# Side-chain chemistry of a minibinder against a bacterial sterol dehydrogenase

A histidine set among the alanines and leucines of a helix marks the binding site on the target, a bacterial sterol-4-alpha-carboxylate 3-dehydrogenase (decarboxylating). Its designed partner is a 71-residue minibinder. All structures, and all judgments of whether a mutation strengthens, weakens or preserves binding, are computed rather than measured.

Target sequence: MLAANGQAGLATCALRPHLIWGPRDTQLIPRLIERAKRGQLRRVGDGKNLISMVYVENAAHAHLQAADALSLSSPVAGQAYFINEPEPVNLWDWINTLLDRAGLPPVAKSISAGTASAIGTMLESVHTLFGISSEPRMTRFLASQLSCSHWYRVDKARHDFGFEPLVTVEEGLRRLEPELH

Starting design: MSYNEDGIYEFLIKPIKGDSSLTPYDNPASLKILKLILEGMEDLIKSGIFTSEAAKQLAENGWKFLEEALQ

Here is the predicted structure of the unmutated complex.
Amino acid sequence: MLAANGQAGLATCALRPHLIWGPRDTQLIPRLIERAKRGQLRRVGDGKNLISMVYVENAAHAHLQAADALSLSSPVAGQAYFINEPEPVNLWDWINTLLDRAGLPPVAKSISAGTASAIGTMLESVHTLFGISSEPRMTRFLASQLSCSHWYRVDKARHDFGFEPLVTVEEGLRRLEPELH
Amino acid sequence: MSYNEDGIYEFLIKPIKGDSSLTPYDNPASLKILKLILEGMEDLIKSGIFTSEAAKQLAENGWKFLEEALQ
Repeated sequence: MLAANGQAGLATCALRPHLIWGPRDTQLIPRLIERAKRGQLRRVGDGKNLISMVYVENAAHAHLQAADALSLSSPVAGQAYFINEPEPVNLWDWINTLLDRAGLPPVAKSISAGTASAIGTMLESVHTLFGISSEPRMTRFLASQLSCSHWYRVDKARHDFGFEPLVTVEEGLRRLEPELH
Repeated sequence: MSYNEDGIYEFLIKPIKGDSSLTPYDNPASLKILKLILEGMEDLIKSGIFTSEAAKQLAENGWKFLEEALQ
């Protein structure tokens, strides 16, 4: 996809949505609910980590806004943008709010980030040694994702194509709630 | 000159490599995320929030890409 000298009229940009969630999600939300129902969901770390997330309609909106702004002469052409809610959320607060709206108790148990990482290492090794193709229940990557802050600024998208979330995190959770039961 | 008249544009959704919670669009899970985005874009277009040809073309091209990737 190289549109330089030979392909007039092609302008591109890259959007990097981080942790998309909302209605019709078949990955993040269903897995969290399933693990919570089975008593298998534990807080990893001290619960203070902040995460950038994006409600699906806001991510979709950003794609359409970028499409409207994109031209060969625009500042959007050839750029890459993080797309997430301007304010990061506390991951474990968001999870417990999700569980509450699903009629489930909050996460009651925890493990340290170090313990989760050690379990992840062990399970990765077992899966490799015995040729198990299924994904381990814990990995070093997942332990880090659950315990460390990961958030990004979106000022570039706001400045270049007017990115503004249409739906707040609270309203997104309210709209998701019918699917949680 | 009209940039819409000159061609096809597309978004490059680039996974952030290897070290964070980003969803890459180059594996089966990322295709499910792409579908979720495309459904949201259709909802916004159908609601009348976006009526531009650029928006409609992005949605159309995205669905075409998804269909080809799932073959």

That histidine, target His63, initially meets binder Phe11, Ile37, Met41 and Leu58. Around this patch, binder Glu39 and Asp43 form salt bridges with target Arg24, and binder Ser52 hydrogen-bonds to target Asp68.

## The strands and the helical face

In trial 1, swap in phenylalanine in place of Tyr9 and valine in place of Leu12, and predicted binding stays much like that of the starting design. Both lie in the binder's first strand. Position 9 leaves target Ala67, and position 12 loses target Thr12 and a backbone hydrogen bond to target Leu15. New packing, including binder Phe11 against target Pro17, may compensate. Neither mutation is kept.

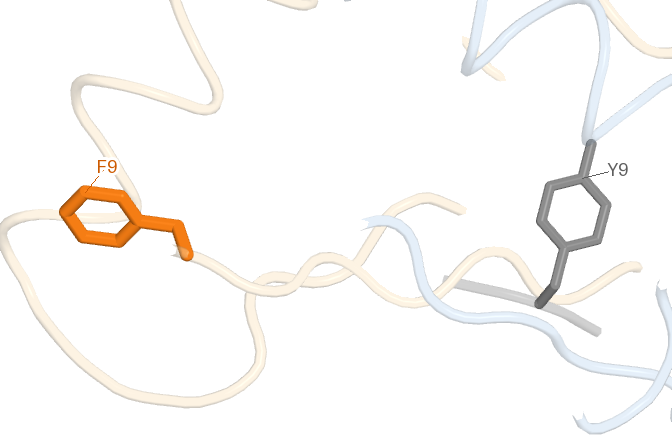
Phenylalanine in place of Tyr9, with the old side chain gray and the new one orange; target residues, blue in close-ups, are too distant to appear here. Each close-up shows one of several predicted models, with close polar atoms joined by dashes; some don't hold up in repeat predictions, and the text doesn't count them.

Trial 2 puts leucine in place of Tyr3, glutamine in place of Leu22 and tyrosine in place of Glu39, following which the binder is expected to bind less tightly. Positions 3 and 22 make no lasting contact before or after. On the first helix, Tyr39 still rests against target Arg24 but lacks the charge for a salt bridge. That loss is a plausible cause, although the binder also adopts a different pose.

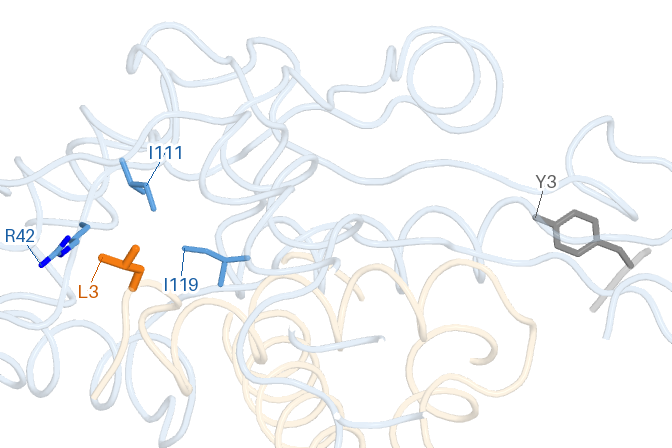
Leucine in place of Tyr3, with the old binder overlaid on the new pose near target Arg42, Ile111 and Ile119.

Modelling methionine in place of Phe11 and leucine in place of Phe50, in trial 3, suggests poorer binding. In the strand, Met11 gives up the ring's contacts with target Leu15 and His63. In the loop between the helices, Leu50 retains target His61 and Leu64 but no longer reaches Gln65 or Asp68. Either loss of aromatic surface could be responsible.

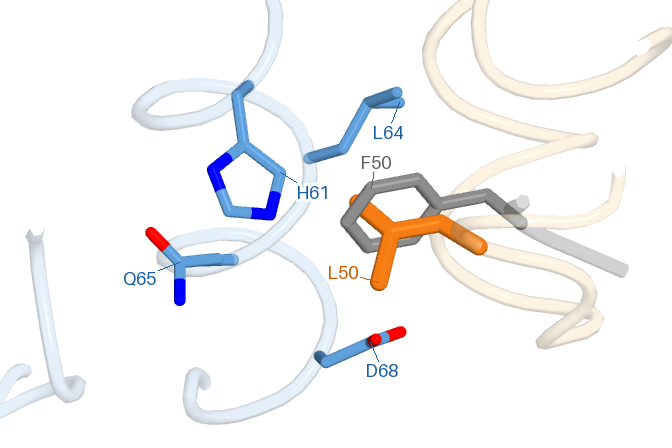
Leucine in place of Phe50, beside target His61, Leu64, Gln65 and Asp68.

Lysine in place of Asp19 with alanine in place of Ser20, trial 4, is predicted to be binding-neutral. These second-strand positions lose only glancing contacts around target Phe141 and Gln145, so little may be at stake. The shifted binder gains backbone hydrogen bonds to target Pro17 and Leu19 without a net benefit, and the starting design stands.

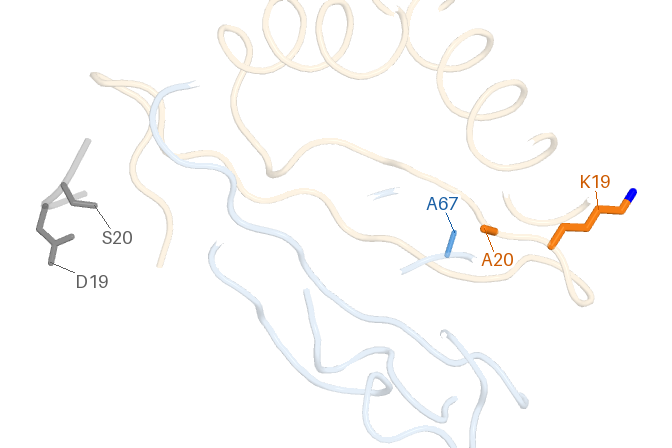
Alanine in place of Ser20 and lysine in place of Asp19, overlaid on the new pose with target Ala67.

Swap in serine in place of Asp19 and arginine in place of Leu58, as trial 5 does, and the result is a weaker predicted binder. Ser19 has no stable partner. On the second helix, Arg58 hydrogen-bonds to the backbone of target Ala67 but abandons target His63, while binder Asp43 comes near the like-charged target Glu57. A charged group probably suits this largely nonpolar patch less well than leucine.

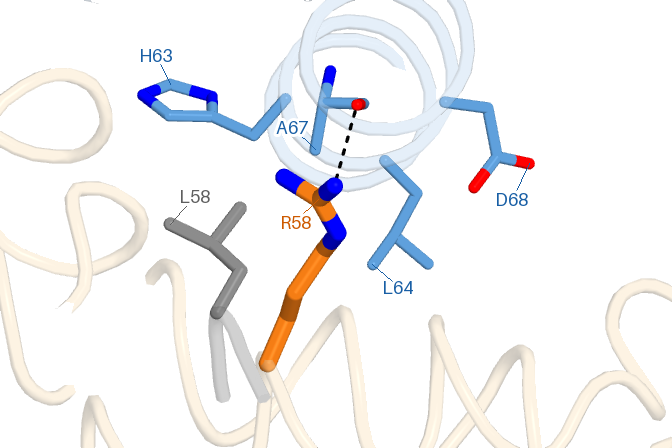
Arginine in place of Leu58, facing target His63, Leu64, Ala67 and Asp68.

Following trial 6, with leucine in place of Ile37, asparagine in place of Ser52 and tyrosine in place of Ala54, the binder is expected to bind far less tightly. The original residues contact target Ile20 and His63, Asp68, and Ala67, respectively. The variant cannot be placed reliably, so no new contacts explain the result. Crowding by a tyrosine where an alanine fitted is one possibility.

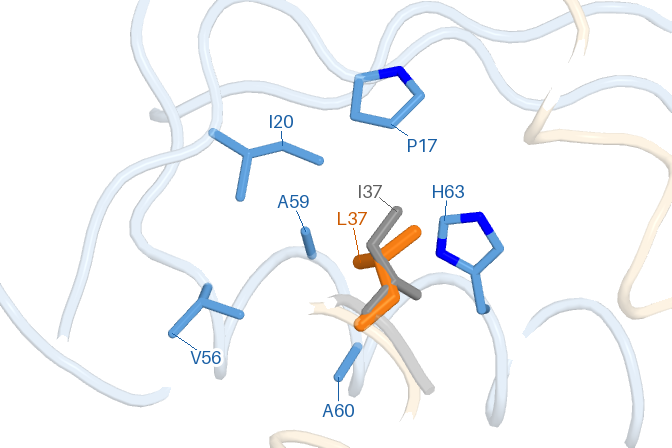
Leucine in place of Ile37, with target residues including Ile20, Ala60 and His63.

For trial 7, assessing asparagine in place of Asp6 and isoleucine in place of Leu12 suggests essentially unchanged predicted binding. Loop position 6 remains unengaged. Ile12 keeps target Thr12 but loses target Met1 and the backbone bond to target Leu15, which again appear dispensable here. The starting design remains the best design so far.

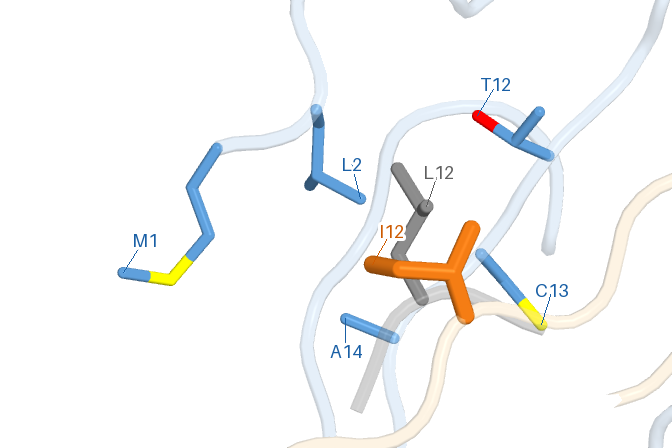
Isoleucine in place of Leu12, near target Met1, Thr12 and Ala14.

## The loop between the helices

In trial 8, tyrosine in place of Asn4 with arginine in place of Phe50 is a predicted gain for binding. Tyr4 only brushes target Pro17, where Asn4 had no regular contact. Arg50 preserves the phenylalanine's packing against target His61, Leu64 and Gln65, and adds a hydrogen bond to that histidine and a salt bridge with target Asp68. A long stem with a charged tip suits this mixed surface, making arginine the likelier contributor, though neither mutation is tested alone. Both are carried forward.

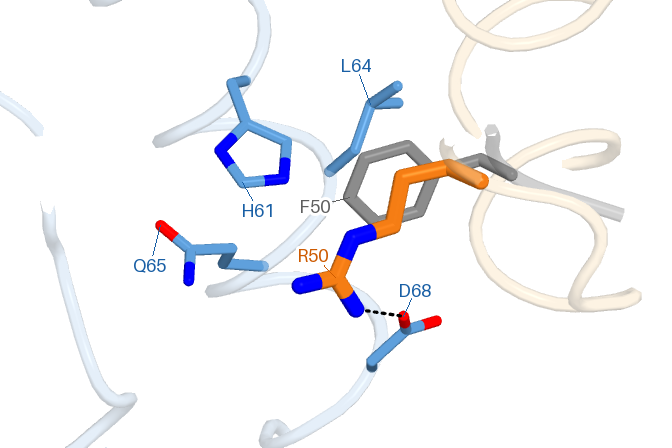
Arginine in place of Phe50, beside target His61, Leu64, Gln65 and Asp68.

With threonine in place of Ile8 and serine in place of Ile49, trial 9 ends up with weaker predicted binding than this new best design. Thr8 grazes target Arg16, where isoleucine had no steady partner. Ser49 loses the packing against target Leu166 that appeared in trial 8, perhaps because it is too short.

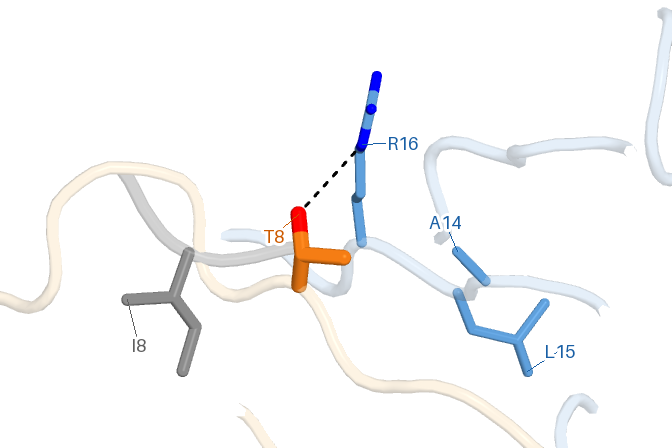
Threonine in place of Ile8, overlaid on the new pose with target Ala14, Leu15 and Arg16.

Following lysine in place of both Ser2 and Ile49, in trial 10, the binder is expected to hold about as tightly as the best design so far. Position 2 stays unengaged, while Lys49 keeps target Leu166 and adds target His61. Its hydrocarbon stem may stand in for isoleucine as serine cannot. The pair is not retained.

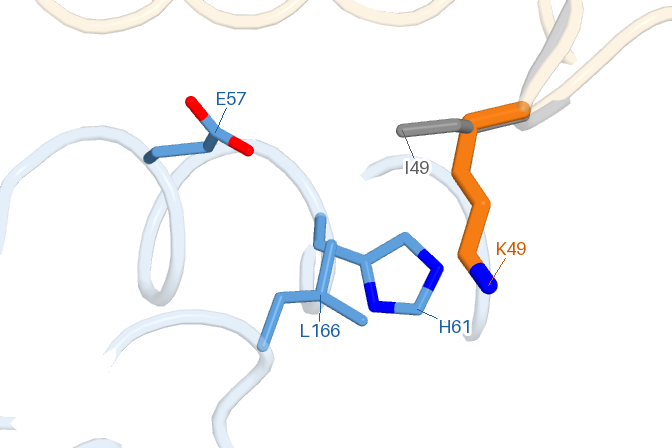
Lysine in place of Ile49, with target Glu57, His61 and Leu166.

## The first strand and the polar rim

Modelling tyrosine in place of both Lys14 and Ser52, in trial 11, suggests much poorer binding. Tyr14 makes only faint contacts, including target Leu10 and Leu70, where lysine had no lasting ones. Tyr52 forfeits the hydrogen bond to target Asp68, and the binder's first helix loses packing against target Asp25, Gln27 and Glu57. The large ring may be unable to put its hydroxyl where serine does.

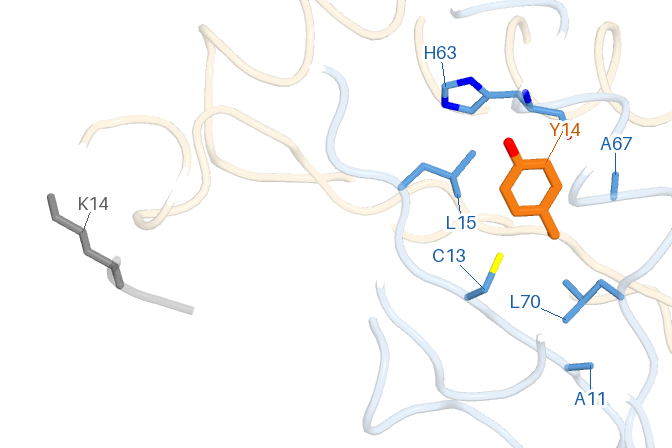
Tyrosine in place of Lys14, overlaid on the new pose with target residues including Ala11, Leu15 and Leu70.

Trial 12, with methionine in place of Gly7, valine in place of Ile13 and asparagine in place of Ile33, is computed to be binding-neutral. At two previously unengaged positions, Met7 skims target Leu15 to Pro17 and Val13 settles against target Ala67 and Leu70. Asn33 turns marginal contacts into packing with target Ile20 and a hydrogen bond to target Gln27. The contacts do not explain the lack of benefit, and the mutations are dropped.

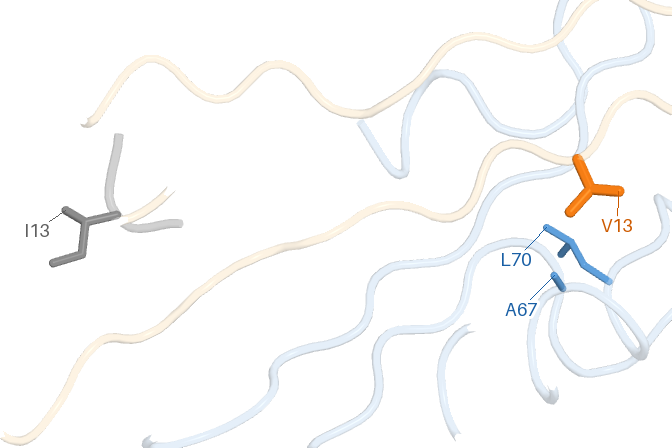
Valine in place of Ile13, overlaid on the new pose with target Ala67 and Leu70.

In trial 13, swap in leucine in place of Lys14 and lysine in place of Ser52, and the binder is predicted to end up weaker. Position 14 still lacks a partner. Lys52 lies against target Asp68 but forms neither the serine's hydrogen bond nor a salt bridge, suggesting that geometry matters more here than opposite charge.

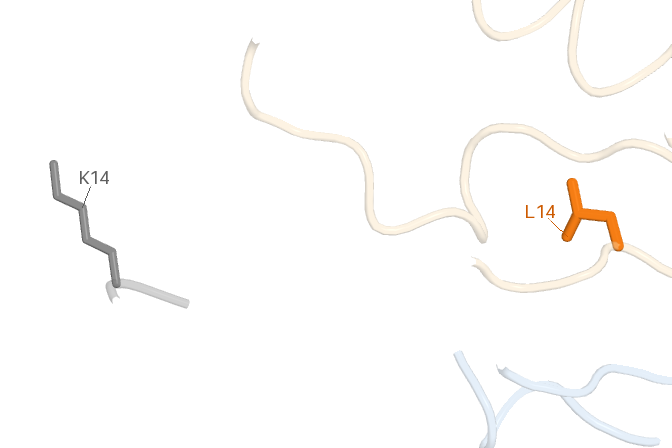
Leucine in place of Lys14, overlaid on the new pose, with no target residue near enough to draw.

## The strand edge and the first helix

Following isoleucine in place of Leu12, leucine in place of Pro15 and methionine in place of Ser20, in trial 14, the binder is expected to bind more tightly. None of these positions has a steady contact in the best design so far. Now Ile12 meets target Ala14, Met20 covers target Ala67 and Ser71, and binder Leu15 packs against target Leu70 while making a backbone hydrogen bond to target Ala11. Further along, binder Tyr9 pairs with the backbone of target Pro17, and binder Ile8 reaches target His18 and Tyr152. Proline lacks an amide hydrogen and disrupts strands, so its removal may permit longer pairing, though the credit cannot be divided. All three mutations are kept.

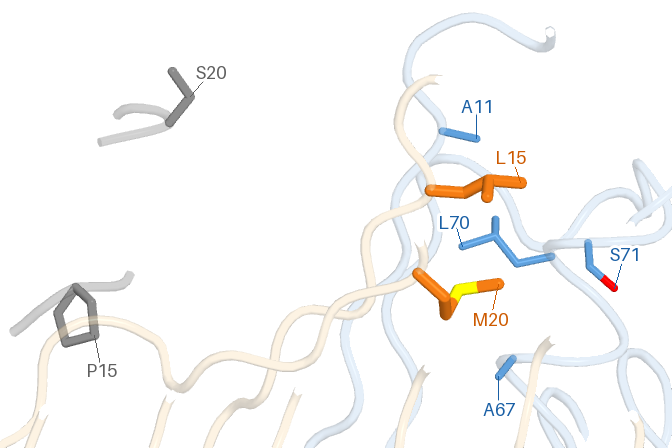
Leucine in place of Pro15 and methionine in place of Ser20, overlaid on the new pose with target Ala11, Ala67, Leu70 and Ser71.

Modelling methionine in place of Tyr4, histidine in place of Lys32 and tryptophan in place of Leu36, in trial 15, suggests little change in binding. Position 4 remains peripheral, and His32 loosens the contact with target Gln27. Trp36 keeps the leucine's partners, spreads over target Ile20, Trp21 and Gly22, and hydrogen-bonds to the backbone of target Pro23. Gains and losses may cancel, and none of the mutations is adopted.

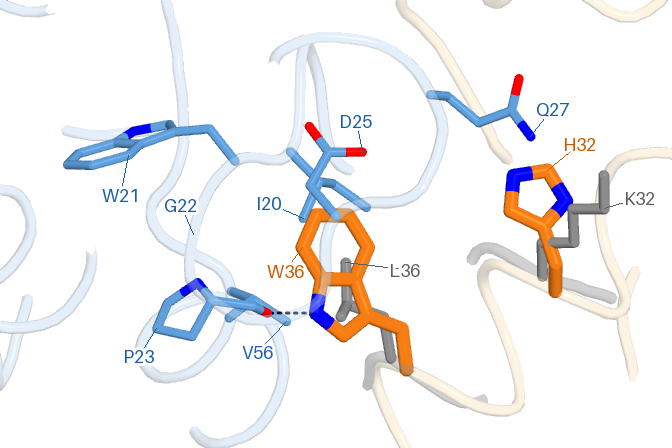
Tryptophan in place of Leu36 and histidine in place of Lys32, with target residues including Ile20, Trp21, Pro23 and Gln27.

Trial 16, with serine in place of Glu10, tyrosine in place of Phe11 and lysine in place of binder Leu15, is predicted to be binding-neutral. Ser10 surrenders a salt bridge with target Arg16, while Tyr11 keeps its backbone pairing and adds target His63. Lys15 preserves the bond to target Ala11 and the packing against target Leu70, whose backbone it also hydrogen-bonds. Intact strand pairing may explain this tolerance. The best design so far is unchanged.

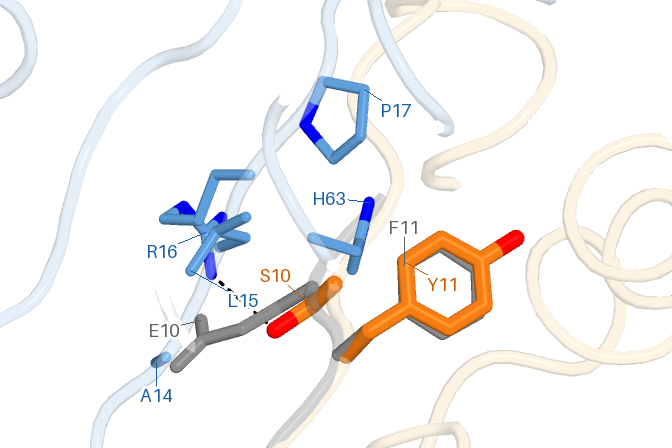
Tyrosine in place of Phe11 and serine in place of Glu10, with target Ala14 through Pro17 and His63.

## The interface as a whole

The overall best design comes from trial 14 and carries Tyr4, Ile12, Leu15, Met20 and Arg50. It is predicted to bind far better than the start, through a confidently modelled interface.

Final design: MSYYEDGIYEFIIKLIKGDMSLTPYDNPASLKILKLILEGMEDLIKSGIRTSEAAKQLAENGWKFLEEALQ

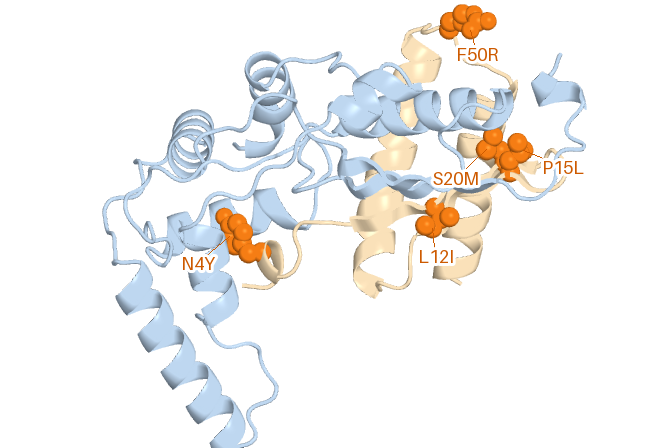
The final complex, with the target pale blue, the binder pale orange and the side chains that differ from the start as orange spheres.

The predictions favor a binder whose residues 7 to 15 pair with the backbone of target Ala11 to Leu19, with an aromatic ring at binder position 11 and leucine or lysine rather than proline at 15. Nonpolar side chains at binder positions 20, 37, 41, 44 and 58 cover the target helix around His63, while an acid at binder position 39 meets target Arg24.

In the binder's loop, they favor a side chain large enough to pack at 49, arginine at 50 and serine at 52. Of these, only Ser52 shows a steady contact in the final model, so the roles of the other two are less certain. Because every mutation came with others, the warnings are also inferences: avoid a charge at 58, a bulky residue at 54, and any replacement of Ser52 that sacrifices its hydrogen bond to target Asp68.